# Reading a minibinder interface on pyruvate synthase

An isoleucine projects from a helix in the middle of this site, offering a hydrophobic surface among many charged neighbours. It belongs to pyruvate synthase from Candidatus Bathyarchaeota archaeon, and the target sequence may represent just one domain of the enzyme. The binder is a helical miniprotein of 66 residues. All structures and binding effects here are computed, and none is measured.

Target sequence: MELLNEIRWHGRAGQGIITVSRLLALAAITEGKHAQAFPEFGPERLGSAMKGYTRISDEPIEIHSPIYEPNIVVVVDPTLIGLVDISEGVKKEGKMILNAFKPFSERFLEELKQKNVKAFKVNATKISLRVLGNDKAANTAVLGALIKVEPLVSLNALIKVLEERFKGPILEKNIEILKMGYEEVEAIKN

Starting binder: MKLTKEQREIVKEIFNVLVNVFGEENRELIKRLLDREVEKLEKEEGEITEYQLSKVANKVVEELRK

Co-folded model of the target and the binder:
Amino acid sequence: MELLNEIRWHGRAGQGIITVSRLLALAAITEGKHAQAFPEFGPERLGSAMKGYTRISDEPIEIHSPIYEPNIVVVVDPTLIGLVDISEGVKKEGKMILNAFKPFSERFLEELKQKNVKAFKVNATKISLRVLGNDKAANTAVLGALIKVEPLVSLNALIKVLEERFKGPILEKNIEILKMGYEEVEAIKN
Amino acid sequence: MKLTKEQREIVKEIFNVLVNVFGEENRELIKRLLDREVEKLEKEEGEITEYQLSKVANKVVEELRK
């Protein structure tokens, strides 16, 4: 019964957090759903940490407030774990999609268990490095992982939106990265 | 209030995506609908937010799907 999906994205400036939150919302809109996307910037003196937000619903969205109780949390930059409370407000039986390029601490995993959060991982950084030669498309890989876990939109809708964001070889690589994220995401056992 | 430069870039991206999804034959219709909804939004009092830009896109898609 997920009439409204509220997604919080965690990352840093330059990691395409605003971009990916908007791409997802726009893909949903093109499939006839209602969606919103908006950023939240931290205080300037706290460095680059930032949040993105996406709402998706089959019904019109009348909510104008920030997202306080997301049912989905997506972590593009896992170095924020322990620095920012990435699980804050997450609903019971919510889902967390994590870019994972190093093991998670037992403390973090226990916190997710206590909140009854279902967690999934994908090495989005490795995927981006392998295909693009840098980590600038880790957000795209995590996006692919997200829609595998929660099919908010089709892969085709995301591809159509990517076609307007990227051109040429970069587009082809981002599509490959999206598909690899979709195919490689796996549940974290707890 | 008028759209900021950043907000105009968002509207441009929305336009291009909608043309890609709904087809080139709808380019002029999509432009007309987007311009109309942006004009309505700019006539309203208050600060224009990304929530409202998303609603503009929703409205245009709703018209296209009729």

That isoleucine is the target's Ile29. Its helix also carries Arg22, Leu26 and Thr30, and is flanked by a strand running from His34 to Pro39 and a helix bearing Lys160 to Arg165. The binder meets this surface with its first and third helices. Each round mutates the best design so far and is judged against it.

## Round 1: tryptophan in place of Tyr51

Tyr51, on the binder's third helix, rests against the target's Gln36 and His64. With tryptophan here, the design comes out ahead in the prediction, and the mutation is kept.

The indole retains both contacts and adds a hydrogen bond to His64. A broader ring with its own hydrogen bond donor probably suits these flat, polar side chains.

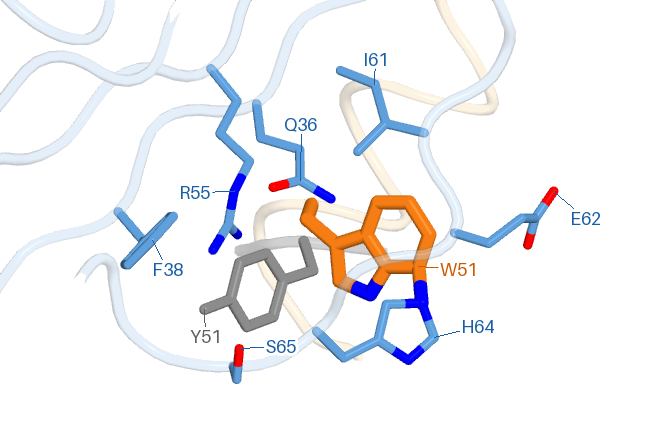
Tryptophan (orange) in place of Tyr51 (gray), with target residues in blue, including Gln36, Phe38 and His64. Each close-up shows one of several predicted models, with close polar atoms joined by dashes; only those that persist from model to model count as bonds in the text.

## Round 2: arginine in place of Ile14

Ile14, on the binder's first helix, lies against the target's Leu26. The arginine variant comes out far behind in the prediction and is discarded.

The computation finds no reliable bound arrangement, so there are no new contacts to read. A likely reason is that arginine forces a charge onto a hydrophobic patch, where it would lose water without gaining a partner.

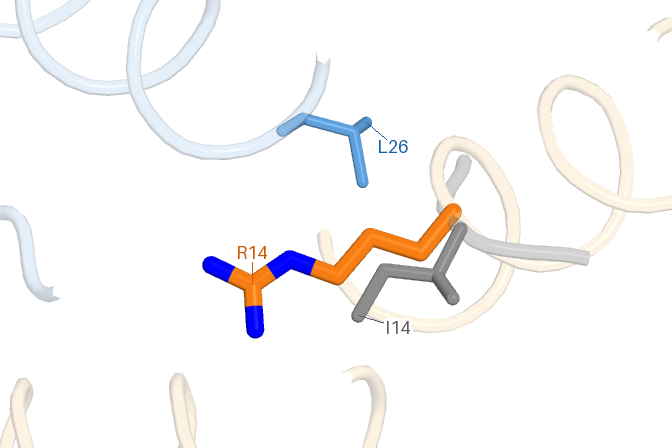
Arginine in place of Ile14, beside the target's Leu26.

## Round 3: glycine in place of Asn16

Asn16 of the first helix leans on the target's Glu164. Removing its side chain puts the design ahead in the prediction, so glycine is carried forward.

Gly16 only grazes Glu164. Since glycine also tends to destabilize helices, the gain is not one the contacts explain.

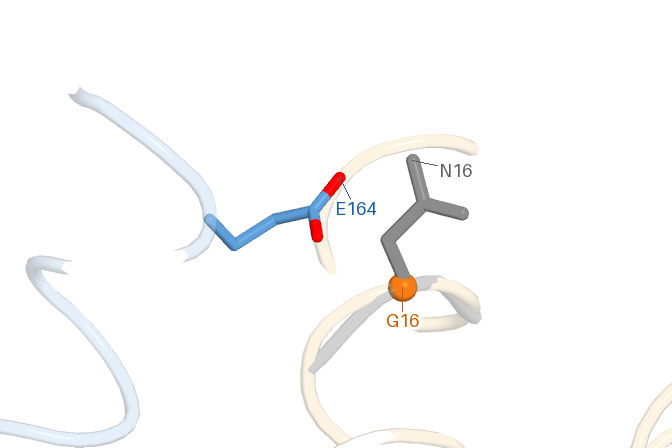
Glycine in place of Asn16, near the target's Glu164.

## Round 4: isoleucine in place of Glu62

The binder's Glu62, on the third helix, just brushes the target's His34. In the prediction, isoleucine comes out about level with the best design so far, and glutamate stays.

The contact remains just as faint. This position seems too peripheral for a hydrophobic side chain to bury useful surface.

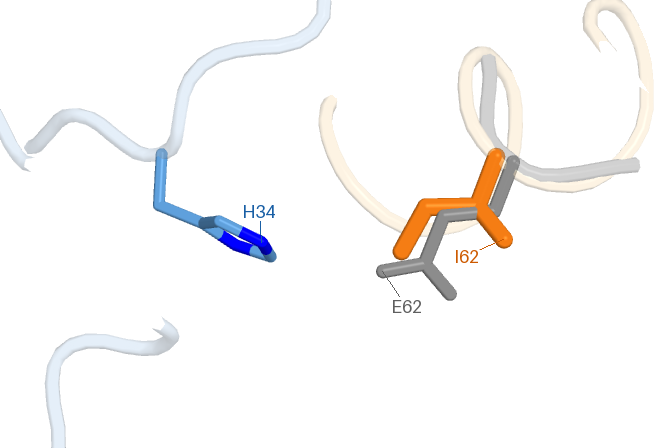
Isoleucine in place of the binder's Glu62, near the target's His34.

## Round 5: aspartate in place of Glu13

In the best design so far, Glu13 of the first helix forms a salt bridge with the target's Arg165. Aspartate comes out behind in the prediction and is not kept.

The bridge disappears, leaving a light touch on the target's Leu26. Aspartate has the same charge but is one methylene shorter, so the likely problem is reach.

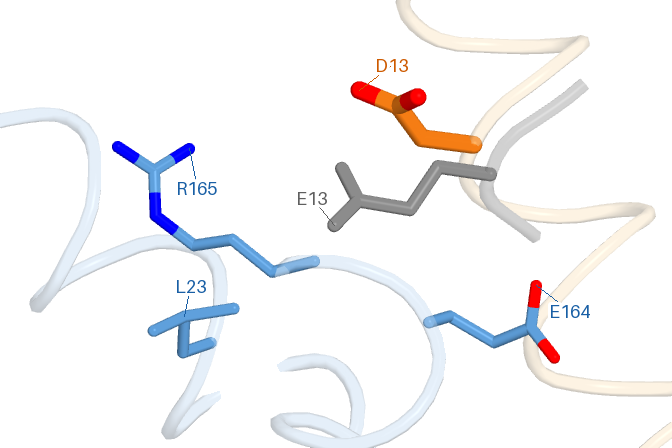
Aspartate in place of Glu13, with the target's Leu23, Glu164 and Arg165.

## Round 6: leucine in place of Ile10

The binder's Ile10, also on the first helix, makes only glancing contact with the target's Arg22 at this stage. Leucine comes out roughly even in the prediction, so isoleucine remains.

Leu10 has no consistent contact with the target, and the salt bridge from the binder's Glu6 to Arg22 is lost. Neither interaction appears decisive, perhaps because both lie toward the edge of the interface.

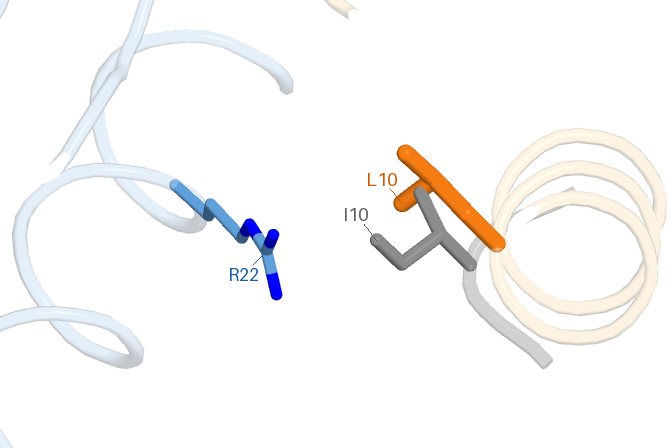
Leucine in place of Ile10, near the target's Arg22.

## Round 7: aspartate in place of Ser54

Ser54, on the third helix, sits in loose contact with the target's Ile29, Ala35, Gln36 and Ala37. The aspartate variant comes out neither ahead nor behind in the prediction and is set aside.

Asp54 presses against Gln36 and hydrogen bonds to the backbone of Ala37. Elsewhere, the binder's Glu6 loses its bridge to Arg22, and its Ile14 no longer rests on Leu26. The gains and losses may cancel.

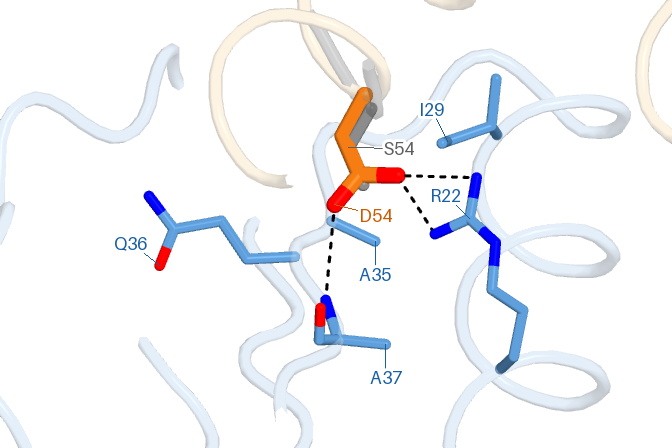
Aspartate in place of Ser54, with the target's Arg22, Ile29, Ala35, Gln36 and Ala37.

## Round 8: asparagine in place of Ser54

The binder still has Ser54, lightly touching the target's Ile29 and the strand from Ala35 to Ala37. Asparagine comes out ahead in the prediction and joins the best design so far.

Asn54 settles against Ile29. Asparagine and aspartate are nearly the same size, which suggests that filling this space helps when it brings no negative charge next to the hydrophobic isoleucine.

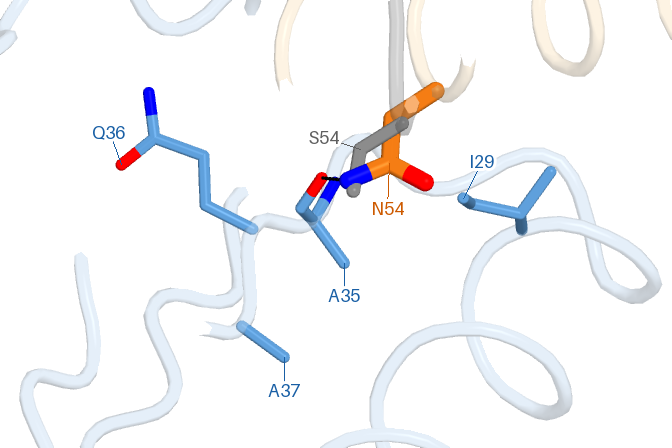
Asparagine in place of Ser54, with the target's Ile29, Ala35, Gln36 and Ala37.

## Round 9: glutamate in place of Asn20

Asn20, on the binder's first helix, hydrogen bonds to the target's Glu163 and to the backbone of Lys160. With glutamate, the design comes out far behind in the prediction, and asparagine is retained.

The variant cannot be placed on the target with confidence. A charged glutamate cannot donate hydrogen bonds as an amide does, and it would probably be repelled by the target's Glu163 and Glu164.

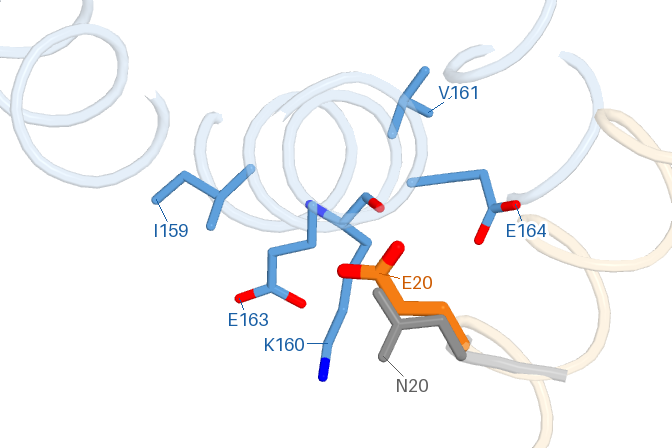
Glutamate in place of Asn20, laid onto the earlier design's pose beside the target's Lys160, Glu163 and Glu164.

## Round 10: aspartate in place of Glu50

Glu50 of the third helix lies along the target's Arg22 and forms a salt bridge with it. The shorter acid comes out about level in the prediction and is not adopted.

Asp50 leaves Arg22 and only skims the target's Ala37 and Pro39. The bridge between the binder's Lys55 and the target's Glu62 also goes. These salt bridges may contribute little, as is common where water competes for the charges.

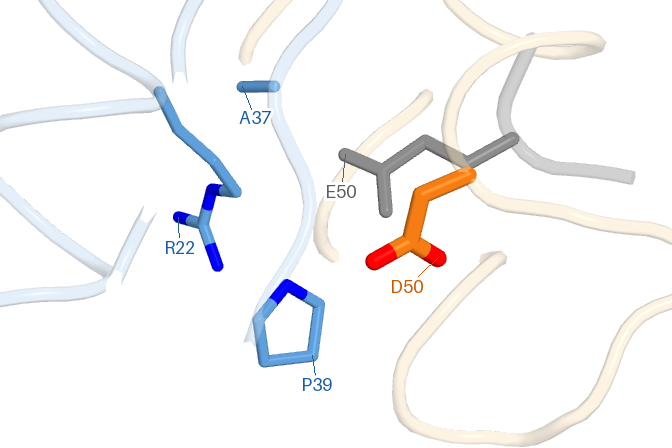
Aspartate in place of Glu50, with the target's Arg22, Ala37 and Pro39.

## Round 11: glutamate in place of Lys55 and glutamine in place of Asn58

Both mutations fall on the third helix. Lys55 pairs with the target's Glu62, while Asn58 contacts the target's Ile29 and His34 and hydrogen bonds to the backbone of Lys33. Together the mutations come out ahead in the prediction, and both are kept.

Glu55 gives up the salt bridge and faintly touches the target's His64. Gln58 keeps the contacts with Ile29 and His34, but its hydrogen bond now goes to His34. The longer amide may fit better, or the charge reversal may help; neither is tested alone, so neither can take the credit.

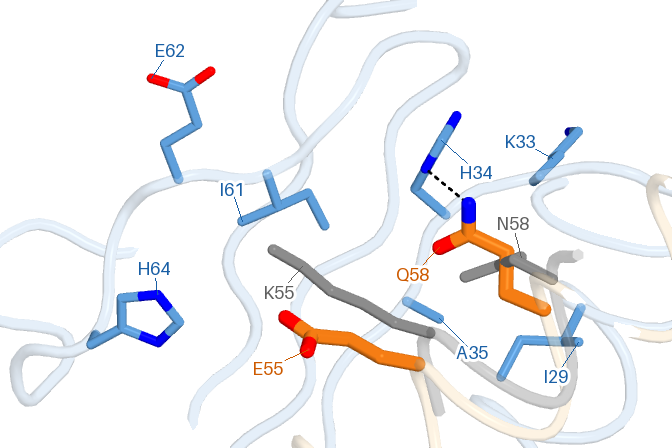
Glutamate in place of Lys55 and glutamine in place of Asn58, with target residues including Ile29, Lys33, His34, Glu62 and His64.

## Round 12: glutamate in place of Arg65

Arg65, at the end of the third helix, covers Gly32 in a target loop. Reversing its charge leaves the design far behind in the prediction, and the mutation is dropped.

No dependable binding pose emerges. The target's Glu31 is close by, so repulsion between the acids is a plausible cause.

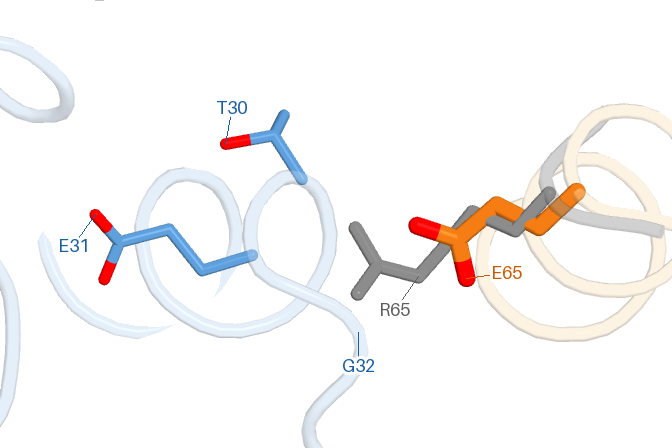
Glutamate in place of Arg65, laid onto the earlier design's pose near the target's Thr30, Glu31 and Gly32.

## Round 13: phenylalanine in place of Val61

The binder's Val61, on the third helix, sits against the target's Ile29. Phenylalanine comes out far behind in the prediction, so valine stays.

The modelled complex is too uncertain to supply contacts. Both residues are hydrophobic, which points to size: the ring probably cannot fit without pushing the helix away from the target.

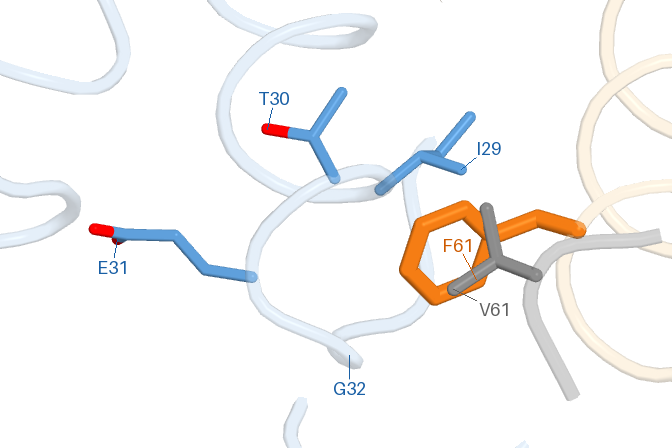
Phenylalanine in place of Val61, with the target's Ile29, Thr30, Glu31 and Gly32.

## Round 14: lysine in place of Arg65

The binder's Arg65 still lies over the target's Gly32. The prediction puts lysine about even with arginine, and the best design so far is unchanged.

Lys65 only brushes the target's Glu31 and Gly32. Alongside the glutamate result, this suggests that charge matters more here than close packing.

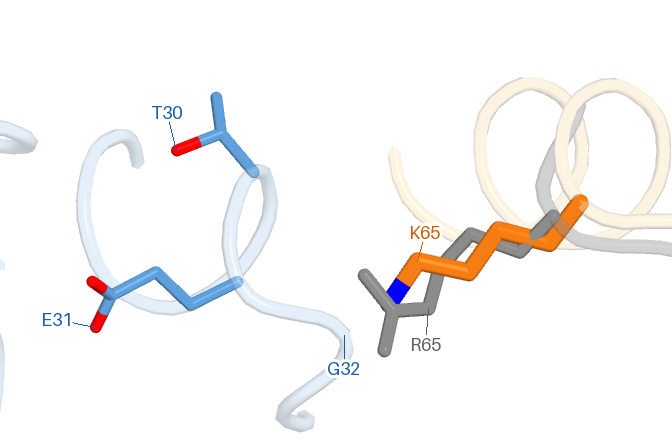
Lysine in place of Arg65, near the target's Thr30, Glu31 and Gly32.

## Round 15: lysine in place of Thr49

Thr49, in the binder loop before the third helix, has no lasting contact with the target. The lysine variant comes out ahead in the prediction and is kept.

Lys49 has no lasting contact either. An effect on the binder's fold or overall charge is possible, but the contacts offer no explanation.

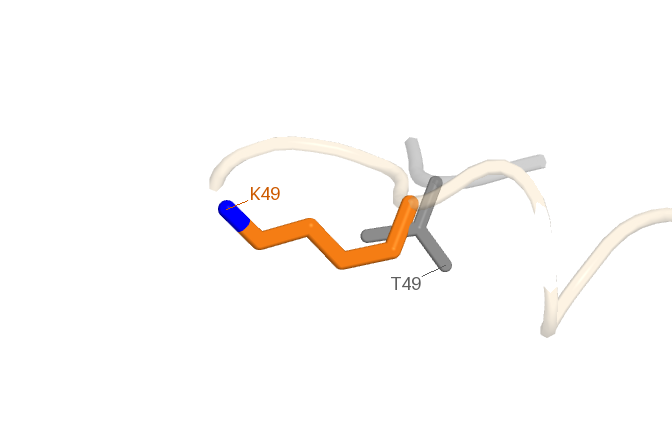
Lysine in place of Thr49, with no target residue close enough to be drawn.

## The final design

The best design overall carries Gly16, Lys49, Trp51, Asn54, Glu55 and Gln58. It comes out far ahead of the start in the prediction, and its modelled interface is confident.

Final binder: MKLTKEQREIVKEIFGVLVNVFGEENRELIKRLLDREVEKLEKEEGEIKEWQLNEVAQKVVEELRK

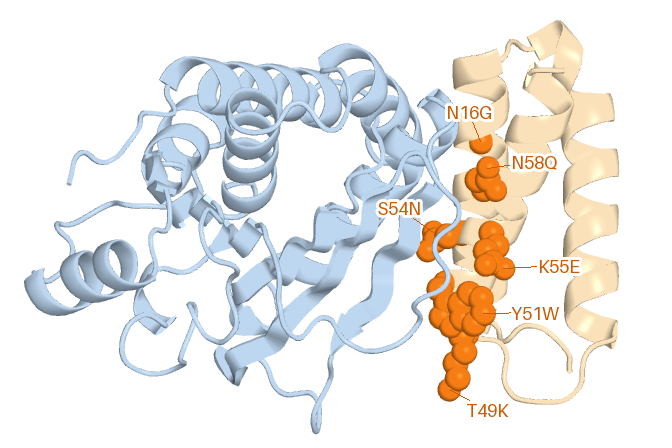
The final complex, with the target in pale blue, the binder in pale orange and the side chains that differ from the start as orange spheres.

In this model, Asn54 also lies against the target's Ala35 and Gln36 and hydrogen bonds to the backbone of Ala37. Trp51 still rests on Gln36 and His64, though its earlier hydrogen bond is no longer seen.

## What this target wants from a binder

The predictions favor compact hydrophobic side chains at the centre. The binder's Ile14 and Val17 cover the target's Leu26, Val21 meets Thr30, and Ala57 and Val61 meet Ile29. Of these, only positions 14 and 61 are tested, and they argue against arginine at the former and a bulky ring at the latter.

Around that core, the predictions favor tryptophan at binder position 51, facing Gln36 and His64, and neutral amides at 20 and 54. Glutamine at 58 is supported only together with glutamate at 55. Position 13 prefers an acid long enough to reach Arg165, whereas the salt bridges to Arg22 appear individually dispensable. Position 65 accepts arginine or lysine. Glutamate is best avoided at 20 and 65, where the target presents acids of its own.